# Editing a minibinder against an ImmA/IrrE family metallo-endopeptidase

A phenylalanine in a short helical turn is the landmark of this site on the ImmA/IrrE family metallo-endopeptidase from Clostridium jeddahense. In the starting model, side chains from two helices of an 80-residue minibinder gather around its ring. Nothing here is measured: every structure and binding effect is a computational prediction.

Target sequence: MVELNSLYDDMRTQQVSLYTYDVGEETSVTIELNNRYAIFLDPFRVGSIPEMKRILAHELGHCATGCTHKVSSPLDLIEKHEYKANRWAIERYIPFEELHSAIRHGYTERWQLAEYFDLPESFIQKALNFYFSARQRKMA

Starting binder sequence: SNPEPVGAFFELVGNALELARREGDEEFARELVRLSRDFLERSRDRIREYERRYGRDPRLRGALERLLRAKERVERLLAQ

Predicted starting complex, target first:
Amino acid sequence: MVELNSLYDDMRTQQVSLYTYDVGEETSVTIELNNRYAIFLDPFRVGSIPEMKRILAHELGHCATGCTHKVSSPLDLIEKHEYKANRWAIERYIPFEELHSAIRHGYTERWQLAEYFDLPESFIQKALNFYFSARQRKMA
Amino acid sequence: SNPEPVGAFFELVGNALELARREGDEEFARELVRLSRDFLERSRDRIREYERRYGRDPRLRGALERLLRAKERVERLLAQ
């Protein structure tokens, strides 16, 4: 299970500042400020604790990969940055060895894995697609 | 609108502040004090709205009570 304390500890390790702020209609945003990253989160816009964990993991992915967006960024660059951020978050918080072990111990459905990790089913699906997609089959 | 994530956020910063003080990490403790004070100030009216809307909702009352206890704990930690 992913814990909020572990997510915050990773922010500390990466020297990422956390702020709470009403960022308009967004739930969160990551910006670069003075060669450091800052995550802005509005906990009141978050629907569940698993979703808050996913949001922080994703924003940490932007910090860890250095992939933040400008307002004018092209759509295809935004998609590449989102992919990189999600890949980092998956590898960090849904590691392959832990995912594989959970499946072997009977957590075979997305909802079961979501409960195991305390993360949304949609994010579990992204992890399954990342590790077991057609493009990954050639690596075995 | 769900009190659970807000309550979890208060628990997070309270736990982290206690840890930072126990370890003597003054820079980390200072950052957590700033974060906690900013969040308390910005959340005051929104939490009062939660109290009005969910105070008598059996589905969400437990989550609201947990939120208020976690908030009160953070307030006590800041007063130390």

That phenylalanine is the target's F44. The site continues across the target's strand residues L18, Y19, T20 and L41 to a helix bearing L4, N5, Y8 and R12, with V46, S48, I49 and M52 along another edge. Each design makes an edit to the working design, the best binder so far, and is compared with it.

## Y50R

The Y50R edit is predicted to severely compromise affinity for the target. Y50, in the binder's second helix, rests against the target's F44. With arginine there, the complex cannot be modelled reliably, so no new contacts can be read. A flexible, charged side chain is probably a poor substitute for a ring beside phenylalanine. Y50 stays.

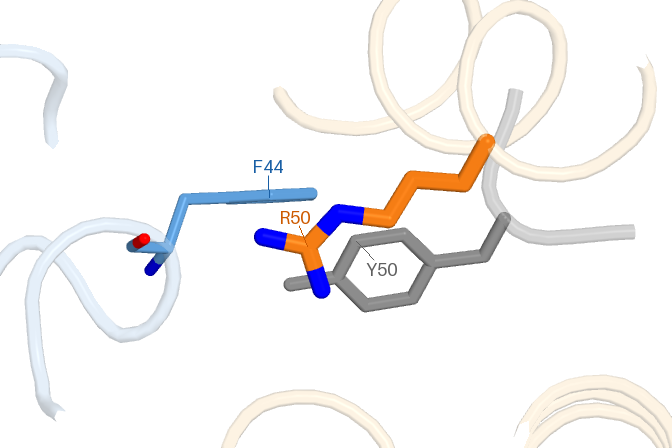
Y50R beside the target's F44, with the old side chain in gray, the new one in orange and target residues in blue. The close-ups each come from a single predicted structure, whose polar contacts are dashed; only those that persist from model to model count as bonds in the text.

## L12N

Once L12N is introduced, the binder is expected to become much weaker. L12, in its first helix, nestles against the target's L4, N5 and Y8. Asparagine keeps L4 and Y8 but loses N5, and the same helix gives up contacts with the target's I49, M52 and Y8 elsewhere. A polar amide seems ill suited to this largely nonpolar patch, and the edit is dropped.

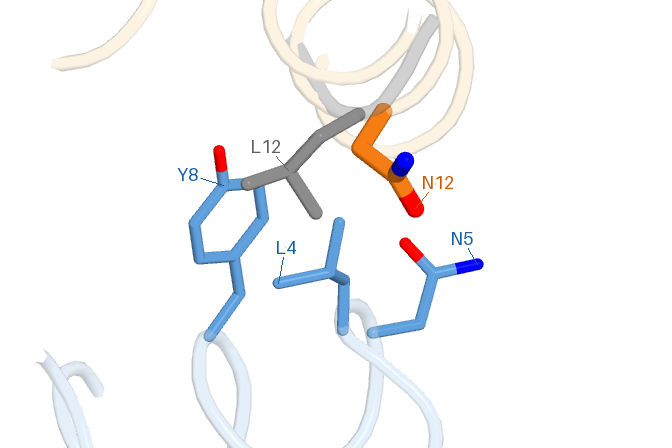
L12N with the target's L4, N5 and Y8.

## E31W

If E31W goes ahead, the working design will be by far the better binder, according to the prediction. E31, in the binder's second helix, only grazes the target's S17 and L18. Tryptophan makes fuller contact with both, but the binder's L35 loses the target's L18, and its P5 loses the target's M52. The bulky ring may gain its place by displacing existing packing. E31 stays.

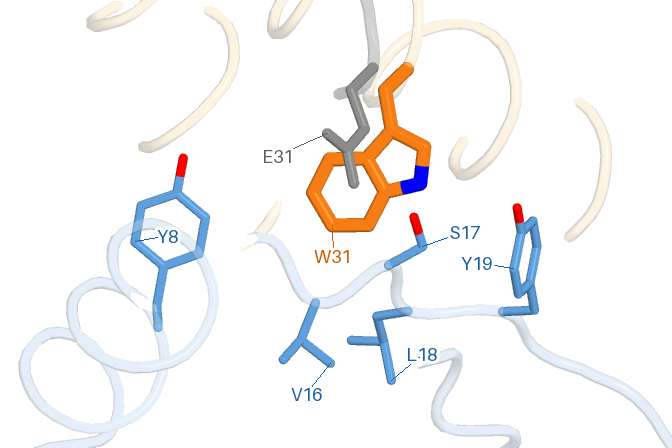
E31W with the target's Y8 and the stretch from V16 to Y19.

## F9L

The F9L edit lowers predicted affinity. F9, in the binder's first helix, spans the target's L18, T20, L41 and P43, whereas leucine reaches only T20 and P43. The binder's F39 also loses the target's F44. Being hydrophobic is apparently insufficient here without the breadth of the ring, and F9 is retained.

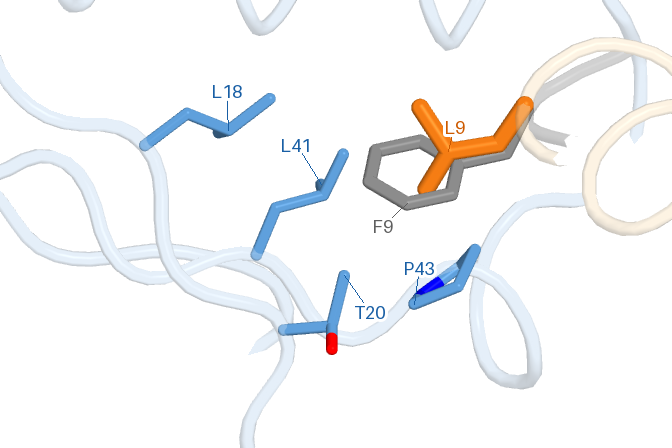
F9L with the target's L18, T20, L41 and P43.

## L12I

With L12I in place, the binder is predicted to be far weaker. No dependable arrangement of the complex emerges to compare with leucine's fit against the target's L4, N5 and Y8. Isoleucine is just as hydrophobic but branches closer to the backbone. Together with L12N, this suggests that the position needs both leucine's shape and its nonpolar character. L12 stays.

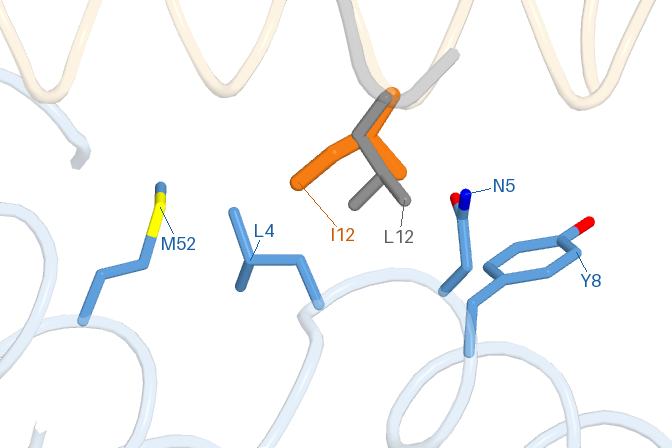
L12I with the target's L4, N5, Y8 and M52.

## Y50H

Should Y50H go ahead, the working design is expected to remain the better binder. Histidine touches the target's F44 just as tyrosine does, so the contacts alone do not explain the loss. Its smaller, more polar ring may cover F44 less well, which would fit the larger penalty for charged arginine. Tyrosine is kept.

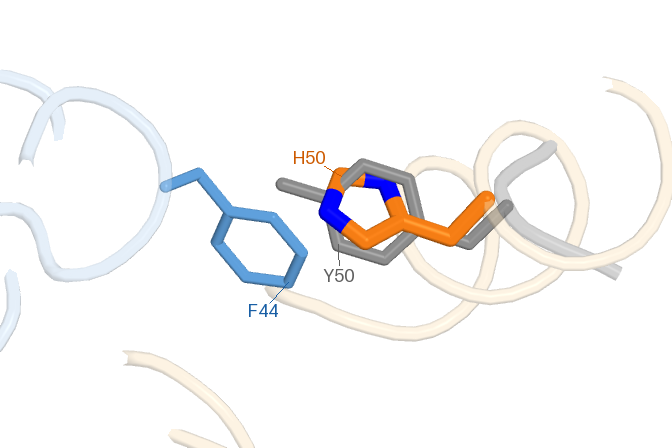
Y50H beside the target's F44.

## F28L

The F28L edit boosts predicted affinity. F28, in the binder's second helix, lies against the target's Y8 and R12, and leucine keeps only R12. The salt bridge to R12 passes from the binder's D25 to its E31, while the binder's L35 loses the target's L18. Leucine may let this end of the helix settle differently, though the contacts offer no clear reason for the gain. F28L joins the working design.

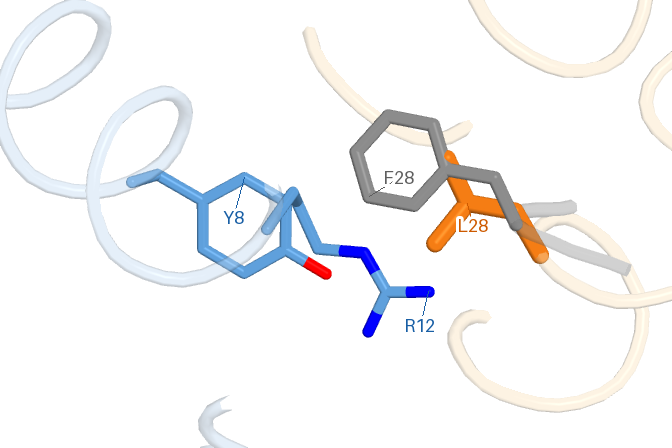
F28L with the target's Y8 and R12.

## L32A

Once L32A is added, the modelled binder becomes tighter. L32, a helical turn along from the binder's position 28, presses against the target's Y8, which alanine hardly reaches. Meanwhile, the binder's R34 gains a hydrogen bond to the backbone of the target's L18 and a contact with its Y19. The salt bridge to the target's R12 returns from the binder's E31 to D25. Removing bulk plausibly lets the helix sit better against the strand. L32A is carried forward with F28L.

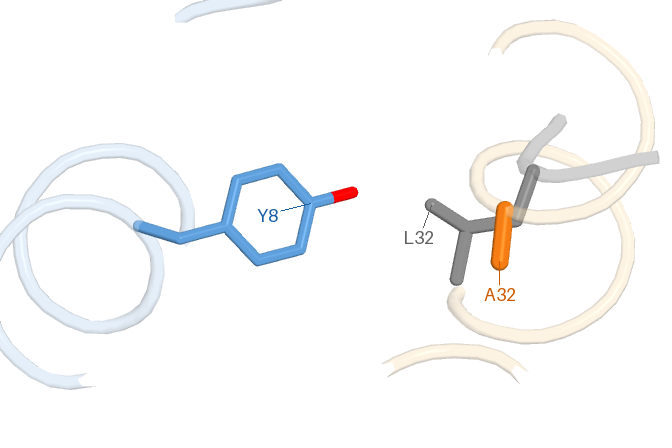
L32A beside the target's Y8.

## P5Q

If P5Q is adopted, the working design will be much the stronger binder in the prediction. P5, near the start of the binder's first helix, tucks against the target's V46, S48 and M52. The glutamine variant yields no trustworthy placement on the target. A long polar side chain may not fit where compact proline does. P5 stays.

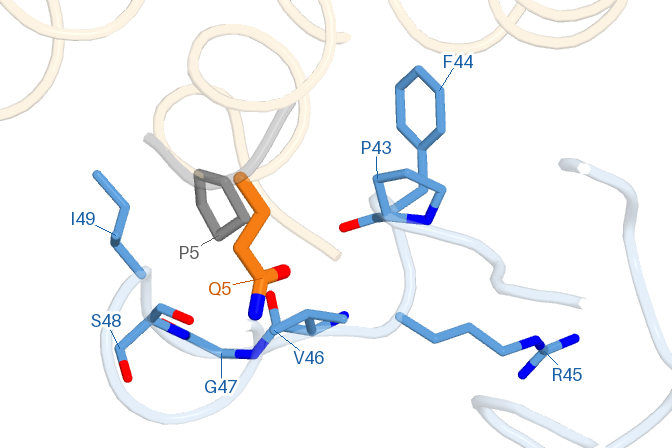
P5Q, laid onto the earlier design's pose, with the target's residues P43 to I49.

## R42Y

The R42Y edit spares predicted affinity. R42, in the binder's second helix, leans on the target's Y21. Tyrosine keeps that contact, extends to the target's D22, D42 and F44, and hydrogen-bonds to D42. However, the binder's R46 loses its salt bridge to D42, along with an unfavorable approach to the target's R45. These gains and losses may cancel, and the working design keeps R42.

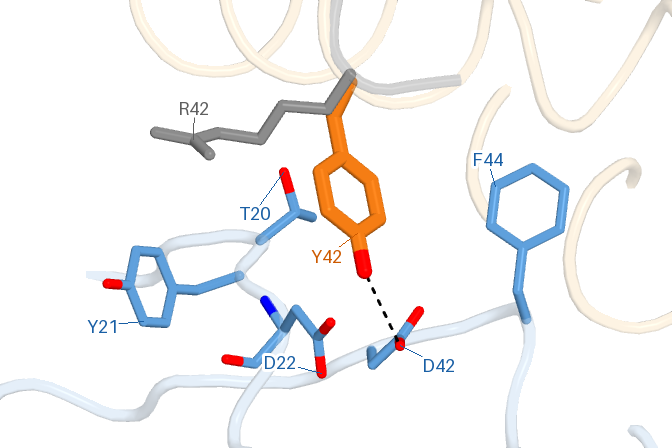
R42Y with the target's T20, Y21, D22, D42 and F44.

## I47T

With I47T, the binder is computed to be neither tighter nor weaker. I47, in its second helix, is among the side chains around the target's F44, and the smaller threonine only brushes that ring. This contact therefore seems less important than the one from the binder's Y50. With nothing gained, I47 remains.

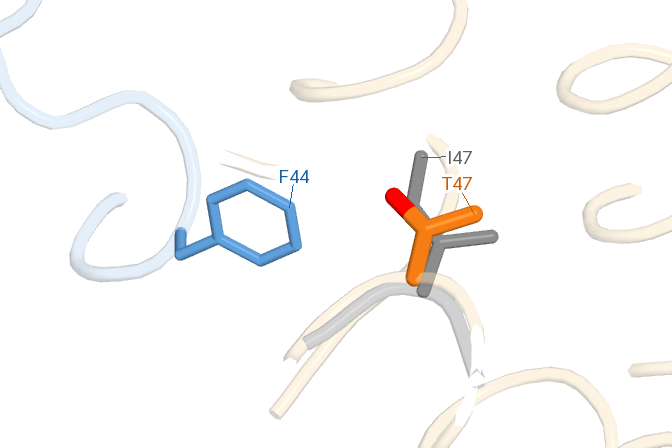
I47T beside the target's F44.

## V6Y

If V6Y goes ahead, the working design is predicted to outperform it by a wide margin. V6, in the binder's first helix, fits against the target's P43 and F44, while tyrosine keeps only F44. The binder's F9 loses the target's L41 and P43, and its P5 loses the target's M52, although its R42 picks up the target's T20. The large ring likely pushes the first helix out of position. V6 stays.

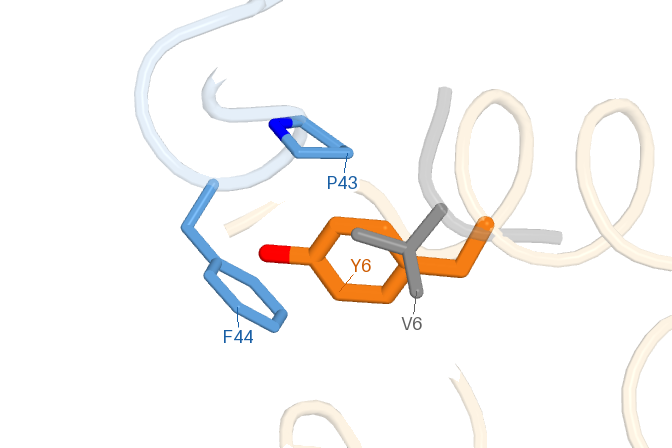
V6Y with the target's P43 and F44.

## P5M

The P5M edit sharply reduces predicted affinity. Methionine retains proline's contacts with the target's V46, S48 and M52 and adds I49. Contacts also appear farther away, including a salt bridge from the binder's E27 to the target's R36. Yet the binder's E4, V6 and F9 lose the target's I49, P43 and L41, respectively. Since polar glutamine also fares badly, length looks like the shared problem. The edit is discarded.

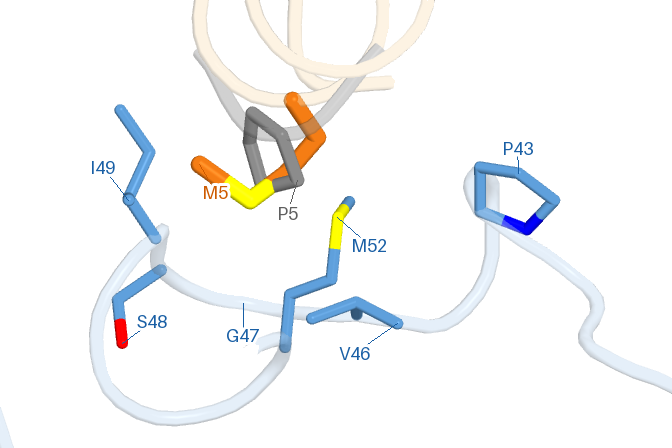
P5M with the target's P43, V46, G47, S48, I49 and M52.

## F39Y

After F39Y, the binder is expected to hold the target about as tightly as before. F39, in its second helix, covers the target's T20, P43 and F44. Tyrosine keeps T20 and P43 but not F44, and the binder's V6 loses P43. The added hydroxyl appears to be tolerated without helping, so F39 is kept.

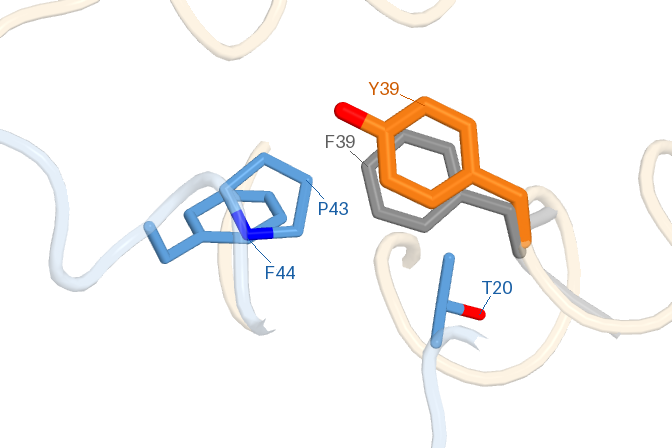
F39Y with the target's T20, P43 and F44.

## L35M

Should L35M go ahead, the working design will be matched in predicted binding. L35, in the binder's second helix, meets the target's L18. Flexible methionine reaches the target's Y8 as well, while the binder's F9 loses the target's L41. Either nonpolar side chain seems adequate, and L35 remains.

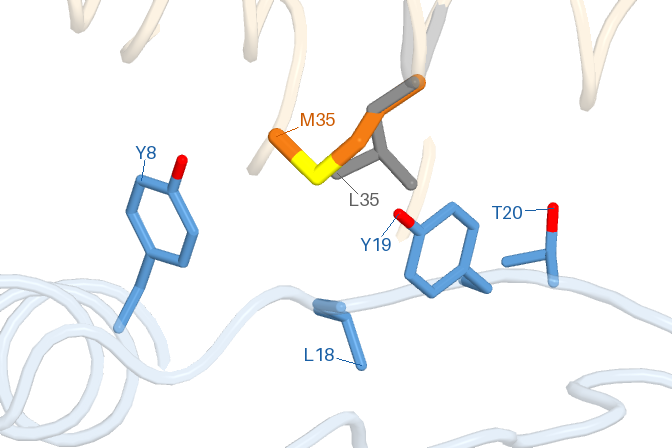
L35M with the target's Y8, L18, Y19 and T20.

## P5A

The P5A edit leaves predicted affinity essentially unchanged. Alanine keeps the target's V46 and S48 but gives up M52, which the binder's F9 now reaches. The binder's N2 gains packing against the target's G47, while its E4 and V6 lose the target's I49 and P43. Set beside glutamine and methionine, this suggests that small size matters more than proline's rigid ring. The working design keeps P5.

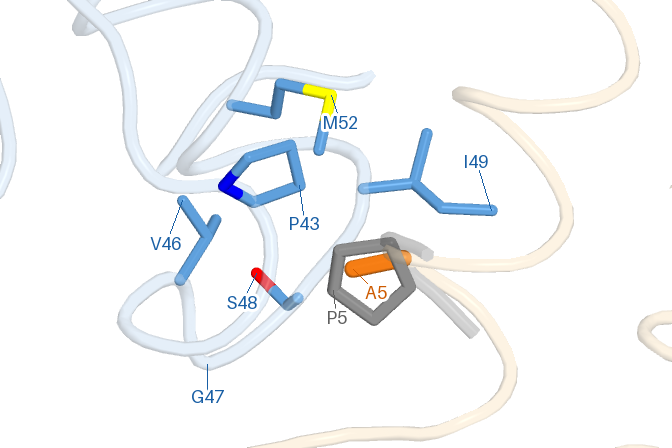
P5A with the target's P43, V46, G47, S48, I49 and M52.

## E41A

Once E41A is introduced, the binder is neither stronger nor weaker in the prediction. At this position in its second helix, neither glutamate nor alanine makes a lasting contact with the target. Both suit a helix, so little change is unsurprising. E41 stays.

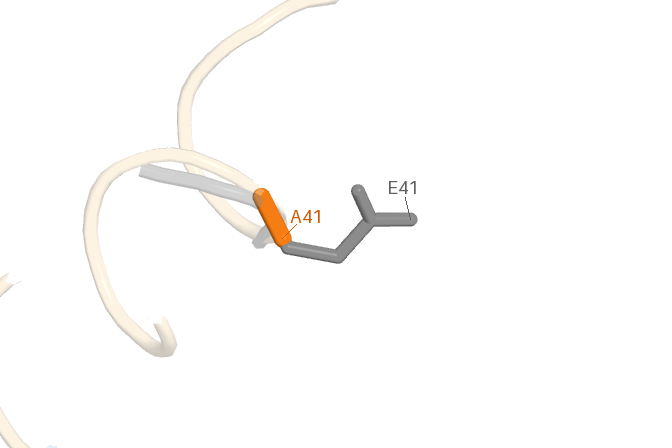
E41A, with no target residue close enough to be drawn.

## L28Y

If L28Y goes ahead, it is expected to bind about as well as the working design. The binder's L28 by now touches both Y8 and R12 of the target, as does tyrosine. The binder's L12 and N15 gain contacts with the target's N5, its E27 forms a salt bridge with the target's R36, and its P5 loses the target's M52. A ring is thus acceptable here, at least alongside A32, so the F28L gain cannot be read as a general preference for less bulk. L28 is retained.

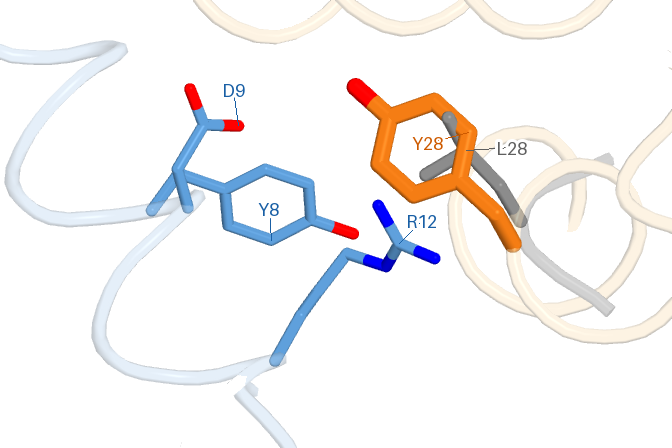
L28Y with the target's Y8, D9 and R12.

## F28L+L32A

The best design overall is F28L+L32A. It is predicted to bind far better than the starting binder, and its interface is modelled with confidence.

Final binder sequence: SNPEPVGAFFELVGNALELARREGDEELAREAVRLSRDFLERSRDRIREYERRYGRDPRLRGALERLLRAKERVERLLAQ

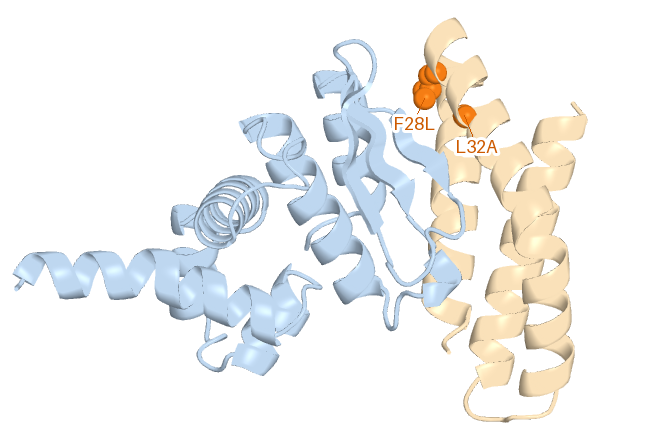
The whole final complex, with the target in pale blue, the binder in pale orange and the side chains that differ from the start as orange spheres.

## What this target wants from a binder

The predictions favor a closely fitted, mostly nonpolar first helix. The binder needs proline or alanine at position 5 against the target's V46 and S48, and compact valine at 6 against the target's P43 and F44. Phenylalanine at binder position 9 spans the target's L18, T20, L41 and P43, and leucine at 12 fits the target's L4, N5 and Y8.

On the binder's second helix, the predictions favor tyrosine at 50 against the target's F44. Near the target's Y8 and R12, they favor alanine at binder position 32, with leucine or tyrosine at 28. In that setting, the binder's D25 pairs with the target's R12, and its R34 bonds to the backbone of the target's L18. Binder positions 35, 39, 41, 42 and 47 tolerate the alternatives tried.

The binder edits to avoid, by these predictions, are long side chains at 5, bulky rings at 6 or 31, leucine at 9, asparagine or isoleucine at 12, and arginine or histidine at 50. Extra contacts from a single side chain are worth little if its neighbors lose their fit.